Scientist: This site mixes exposed aromatic rings with lysines and a glutamate, so a binder has to cover greasy surface while accommodating the charges around it. The target is a Rho termination factor-like N-terminal domain-containing protein from Clostridium.

Its sequence is: MFKLKKLNVIRIVETKEEKAVLESQGFEEMGEVKPDYDNMAYNDLKQIAKDKNVEGYFSMKKEDLIAVLKGLESEGK

The starting 92-residue minibinder is: SLLPFMGLFLILKSLSRDEQIKLMVRVLDKVISLVKDKKFRRHLRRVKDLVLDPGEEDRMDFFMGAMEAVADQLPRDEFMRIHREVRKIMNQ

How do they meet?

Colleague: The structures and outcomes here are all model predictions, untested by experiment. The binder's third and fourth helices face a target loop running from Glu55 to Lys61, with Phe58 in the middle, and the target's helical Tyr42, Lys46 and Lys50. Each variant edits the binder and is compared with the parent sequence, the best design up to that point.

Scientist: Take Lys13Ala and Asp61Glu. Lys13 has no lasting contact, while Asp61 makes a backbone hydrogen bond with target Lys46. Does this variant bind more tightly or more loosely?

Colleague: More tightly, the model predicts, so both edits enter the parent sequence. Glu61 keeps the hydrogen bond and also rests against target Tyr42, probably because of its extra methylene. Ala13 stays off the interface, though its contribution can't be separated out.

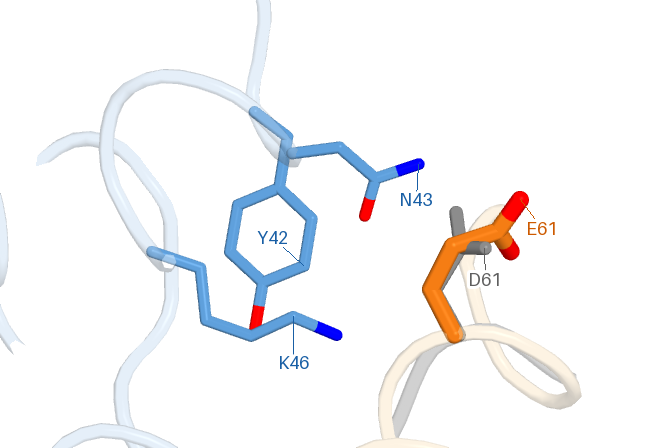
Asp61Glu near target Tyr42, Asn43 and Lys46, with the old side chain gray, the new one orange and target residues blue. In every panel, a dashed line is a polar contact in that particular model; only those that persist from model to model count as bonds in the text.

Scientist: Tighter or looser after Leu3Arg, His43Asp and Gln73Arg? Leu3 makes no regular contact, His43 lies against target Gly56 and Phe58, and Gln73 grazes target Tyr57.

Colleague: Looser, by prediction. Arg3 stays clear, and Arg73 leans on the target's Tyr57 and hydrogen-bonds to its Asn53 and Lys50 backbone. Asp43 keeps the histidine's contacts but brings negative charge close to target Glu55, a repulsion that may outweigh those gains.

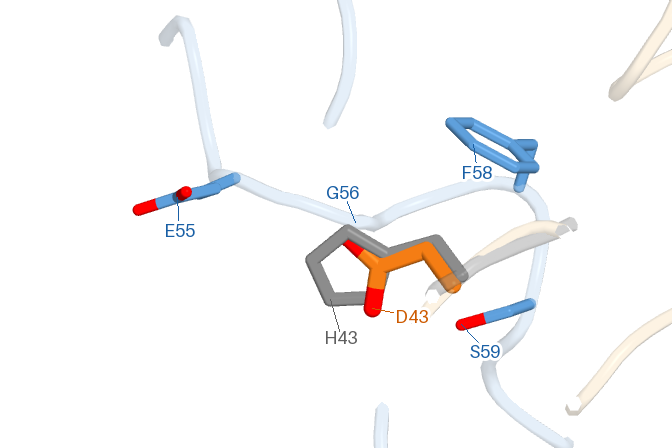
His43Asp beside target Glu55, Gly56, Phe58 and Ser59.

Scientist: Is Glu61Pro with Glu68Thr an improvement? Glu61 meets target Tyr42 and Lys46, and Glu68 forms a salt bridge with target Lys50.

Colleague: No, a large predicted step backward, with no reliable placement of the binder. Proline may distort the fourth helix, and both edits remove negative charge facing target lysines.

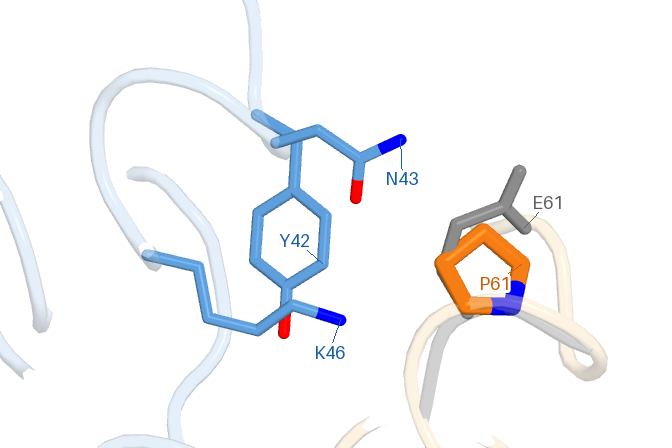
Glu61Pro overlaid on the parent's pose, near target Tyr42, Asn43 and Lys46.

Scientist: Leu44 only brushes target Phe58, and Glu61 sits by target Tyr42 and Lys46. Is binding preserved, improved or reduced following Leu44Lys and Glu61Lys?

Colleague: Greatly reduced in the model, which finds no convincing complex. Lys61 could repel target Lys46, while Lys44 puts a charge where a hydrophobic side chain may support the binder's fold.

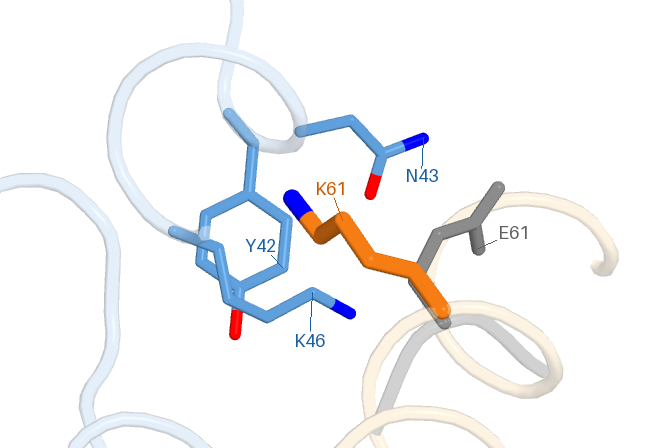
Glu61Lys superimposed on the parent's pose, with target Tyr42, Asn43 and Lys46.

Scientist: Phe40 lies against target Phe58, and Asp72 pairs with target Lys50. Do Phe40His and Asp72Asn make binding tighter or looser than the parent's?

Colleague: Much looser, it is predicted, and the binding geometry becomes uncertain. Histidine is a more polar partner for the phenyl ring, and asparagine cannot form a salt bridge. Either could matter.

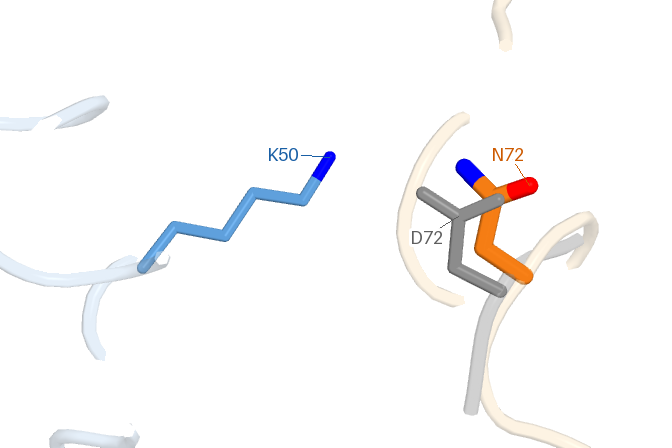
Asp72Asn with target Lys50.

Scientist: Tighter or looser with Leu50Pro, Glu68Ala and Ala69Met? Leu50 skims target Ser59 and Lys61, Glu68 pairs with target Lys50, and Ala69 touches target Phe58.

Colleague: Far looser is the prediction, without a trustworthy pose. Proline could disrupt the third helix, alanine gives up the charge pair, and methionine may be too large beside that ring.

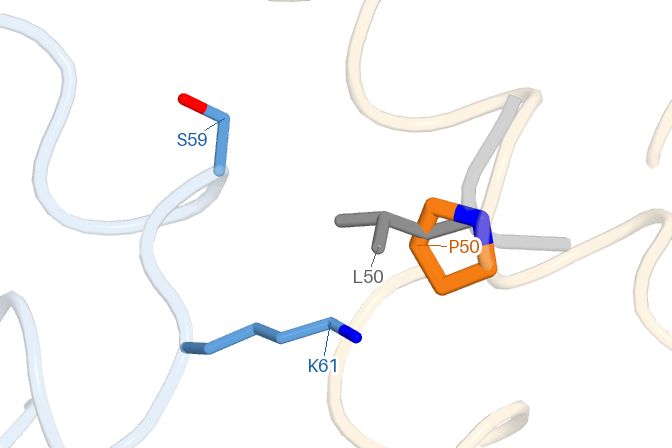
Leu50Pro laid onto the parent's pose, near target Ser59 and Lys61.

Scientist: Would Arg46Lys, Phe62Trp and Glu68Lys improve on the parent? Arg46 touches target Ser59, Phe62 spans the target's Tyr42, Ser59, Met60 and Lys61, and Glu68 bridges to its Lys50.

Colleague: No, the model sees a big step backward and cannot settle on an arrangement. Lys68 would face another positive charge, and tryptophan may crowd the loop. Even the milder swap at 46 can't be cleared.

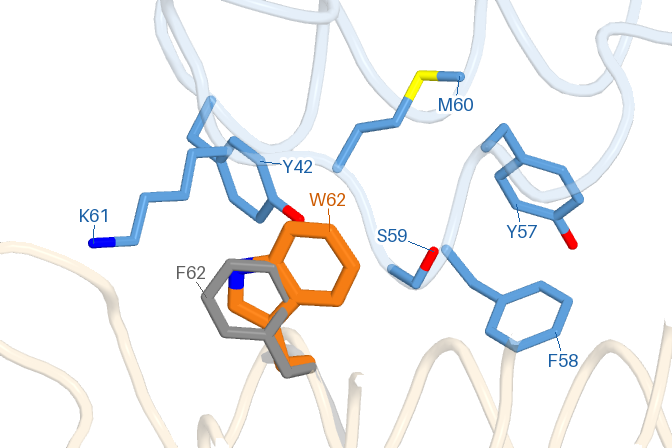
Phe62Trp overlaid on the parent's pose, among target Tyr42 and residues Tyr57 to Lys61.

Scientist: What happens to binding following Gly65Phe, Ala66Val and Gln73Val? Gly65 lightly touches target Lys46, Tyr57 and Phe58, Ala66 sits against that same Phe58, and Gln73 grazes Tyr57.

Colleague: Predicted binding is sharply reduced, with no dependable docking. The small residues at 65 and 66 probably let the helix approach target Phe58, and added bulk would hold it away. Valine is also a poor helix former.

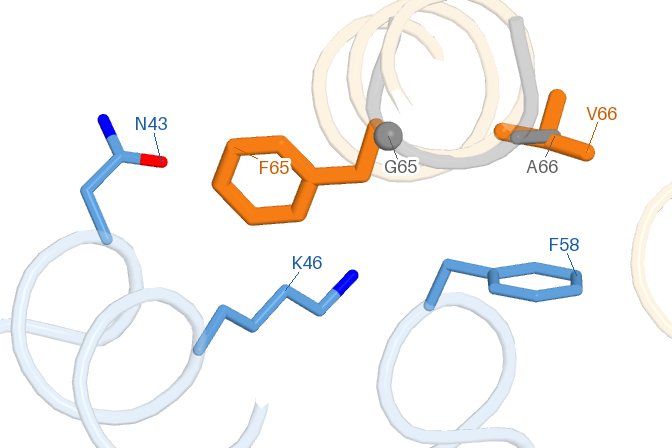
Gly65Phe and Ala66Val near target Asn43, Lys46 and Phe58.

Scientist: Consider Glu56Thr, Glu68Arg and Gln73Met. The two glutamates form salt bridges with target Lys61 and Lys50, respectively, and Gln73 brushes target Tyr57. Is the hold tighter or looser?

Colleague: Much looser, as computed, and no clear binding mode emerges. Removing both acids and placing arginine by a lysine plausibly spoils the charge match. Methionine's part is unknown.

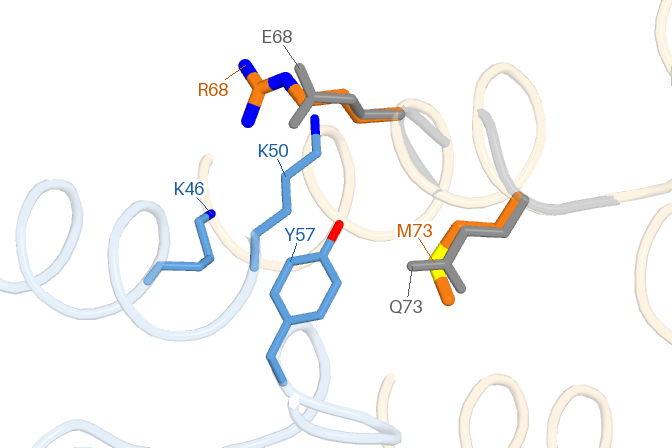
Glu68Arg and Gln73Met superimposed on the parent's pose, with target Lys46, Lys50 and Tyr57.

Scientist: Tighter or looser after Leu44Arg, Glu61Asn and Ala66Glu? Leu44 is just within reach of target Phe58, Ala66 lies against it, and Glu61 meets target Tyr42 and Lys46.

Colleague: Far looser in the prediction, with the binder's position unresolved. Two nonpolar residues near the phenyl ring become charged, which is likely costly, and Asn61 lacks glutamate's reach and charge.

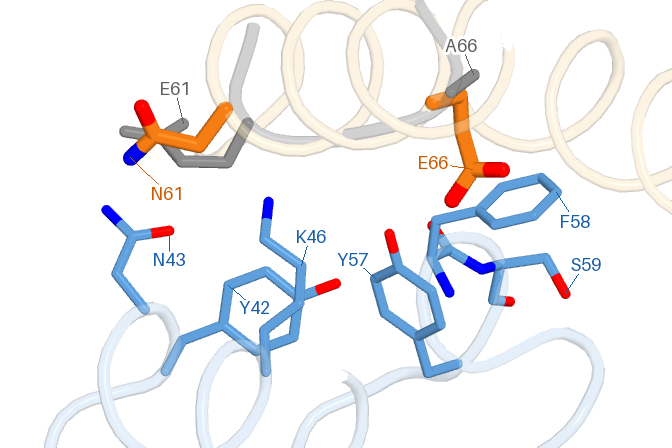
Glu61Asn and Ala66Glu laid onto the parent's pose, near target Tyr42, Lys46 and Phe58.

Scientist: Is Phe62Asn with Asp72Glu an improvement? Phe62 covers target Tyr42 and the stretch from Ser59 to Lys61, while Asp72 pairs with target Lys50.

Colleague: No, they are predicted to be roughly equal, so the parent stays. Glu72 keeps the salt bridge, and Asn62 hydrogen-bonds to the target's Tyr42 and the backbone of its Phe58 and Met60. Binder Lys39 gains contact with target Glu55, while binder His43 and Leu50 engage target Ser59. These interactions may compensate for the missing ring.

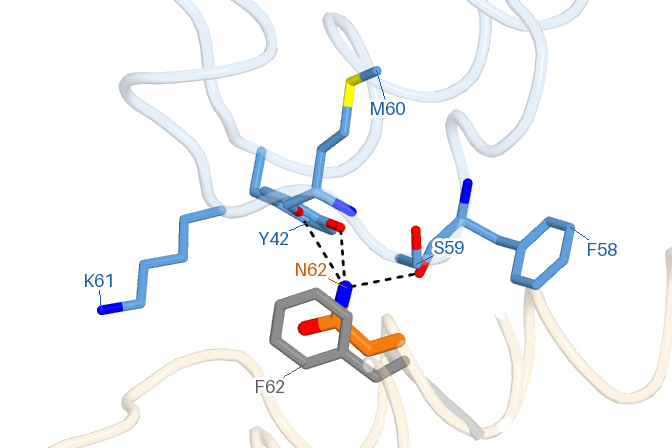
Phe62Asn among target Tyr42, Phe58, Ser59, Met60 and Lys61.

Scientist: Is binding preserved, improved or reduced following Leu10Lys, His43Gln and Phe62Leu? Leu10 has no stable contact, His43 touches target Gly56 and Phe58, and Phe62 lies between the target's Tyr42 and its loop.

Colleague: Improved, the model says, and all three edits join the parent sequence. Lys10 stays off the target, Gln43 keeps the histidine's contacts, and Leu62 retains only target Tyr42. Binder Lys39, Asp58 and Glu61 gain contact with target Glu55, Tyr42 and Asn43, respectively, although binder Glu68 loses its salt bridge. The smaller leucine may let the binder settle differently, but no edit can take the credit alone.

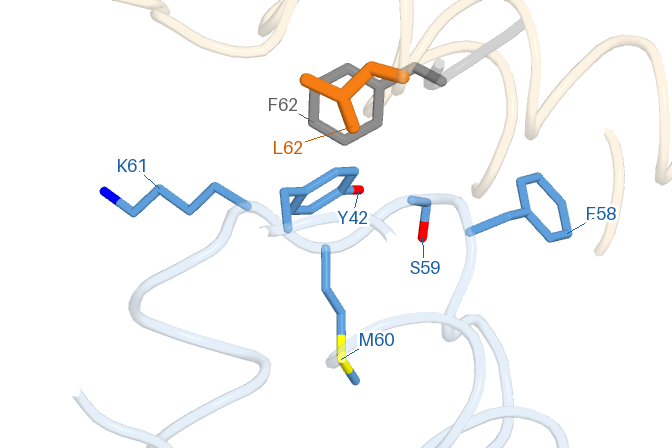
Phe62Leu among target Tyr42, Phe58, Ser59, Met60 and Lys61.

Scientist: Neither Leu3 nor Met64 keeps contact with the target. Do Leu3Glu and Met64Glu tighten or loosen binding?

Colleague: Neither; it is expected to bind about as well, and the parent is kept. The new glutamates find no lasting partners, suggesting that extra negative charge alone adds little.

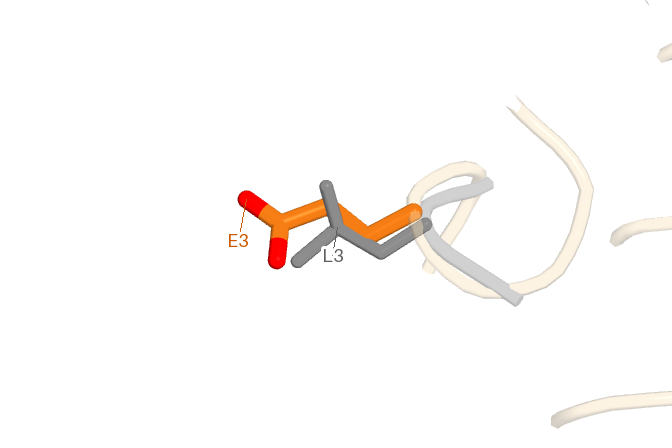
Leu3Glu, with no target residue close enough to be drawn.

Scientist: Tighter or looser with Gln43Glu, Glu61Asp and Leu62Phe? Gln43 touches target Gly56 and Phe58, Glu61 meets target Tyr42, Asn43 and Lys46, and Leu62 also rests on that tyrosine.

Colleague: Much looser, by prediction. Glu43 adds a hydrogen bond to target Ser59, Phe62 regains the loop, and binder Glu68 recovers its salt bridge. But Asp61 loses target Asn43, and binder Lys39, Asp58 and Gln73 lose contacts with target Glu55, Tyr42 and Tyr57, respectively. Restoring the starting residues at 61 and 62 may undo the better fit, and an acid at 43 may again sit poorly near target Glu55.

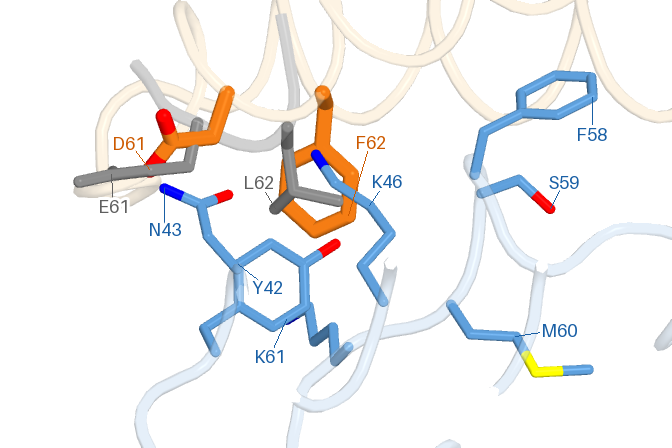
Leu62Phe and Glu61Asp near target Tyr42, Asn43, Lys46 and residues Phe58 to Lys61.

Scientist: Are Asp18Lys and Asp29Asn an improvement? Both aspartates are in the second helix, without lasting target contacts.

Colleague: No, the computed result is roughly equal, and the parent stands. The replacements also stay off the interface, which probably explains it.

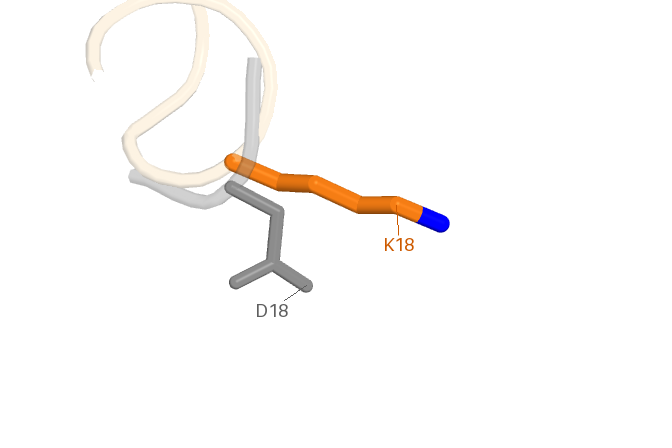
Asp18Lys, with no target residue near enough to appear.

Scientist: Lys39 forms a salt bridge with target Glu55, Gln43 lies against target Gly56 and Phe58, and Leu62 touches target Tyr42. Is binding preserved, improved or reduced following Lys39His, Gln43Tyr and Leu62Ile?

Colleague: Heavily reduced in the model, with no credible bound structure. Mostly neutral histidine would weaken the charge pair, tyrosine may crowd the loop, and isoleucine branches closer to the backbone than leucine. Their effects can't be separated.

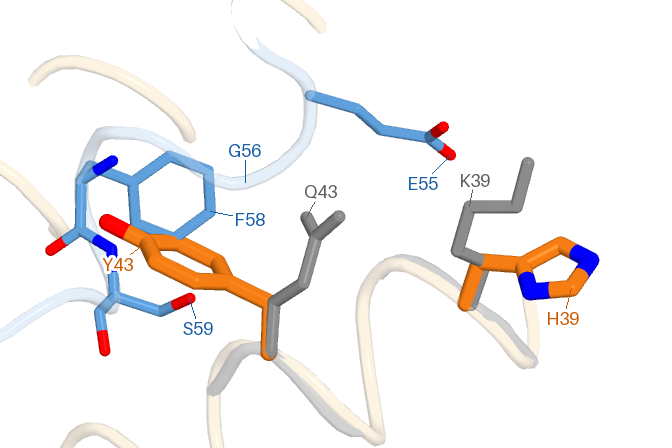
Gln43Tyr and Lys39His overlaid on the parent's pose, beside target Glu55, Gly56, Phe58 and Ser59.

Scientist: Which design comes out best overall?

Colleague: The one carrying Leu10Lys, Lys13Ala, His43Gln, Asp61Glu and Phe62Leu. It is predicted to bind far better than the start, with a confidently modelled interface.

Its sequence is: SLLPFMGLFKILASLSRDEQIKLMVRVLDKVISLVKDKKFRRQLRRVKDLVLDPGEEDRMELFMGAMEAVADQLPRDEFMRIHREVRKIMNQ

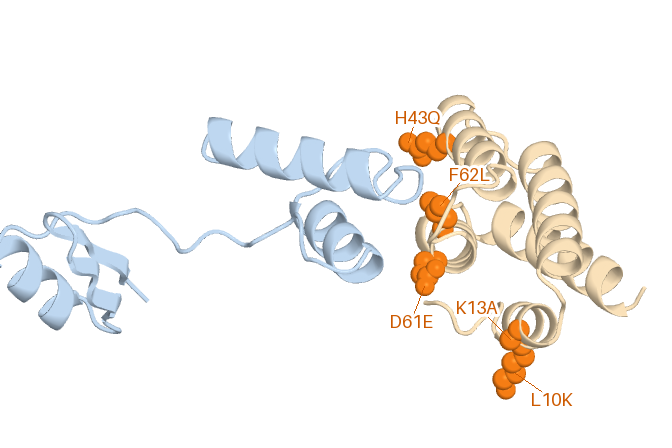
The final complex, with the target pale blue, the binder pale orange and side chains that differ from the start as orange spheres.

Scientist: So what does this target want from a binder?

Colleague: The predictions favor a nonpolar cradle for target Phe58, formed by binder Phe40 and Val47 with small alanines at 66 and 69, and neutral Gln43 at its edge. Against target Tyr42 they favor binder Asp58, medium-sized Leu62 and the longer acid Glu61, which also meets target Asn43 and Lys46. Around the rim, binder Lys39 supplies positive charge for target Glu55, Arg46 and Gln73 hydrogen-bond to target Ser59 and Tyr57, and Leu50 rests against target Lys61.

They argue against bulk or charge in the cradle, an acid at 43, prolines in the contacting helices, and positive charge at 61 or 68, facing the target's lysines. Since the edits all come in groups, each of these preferences remains an inference.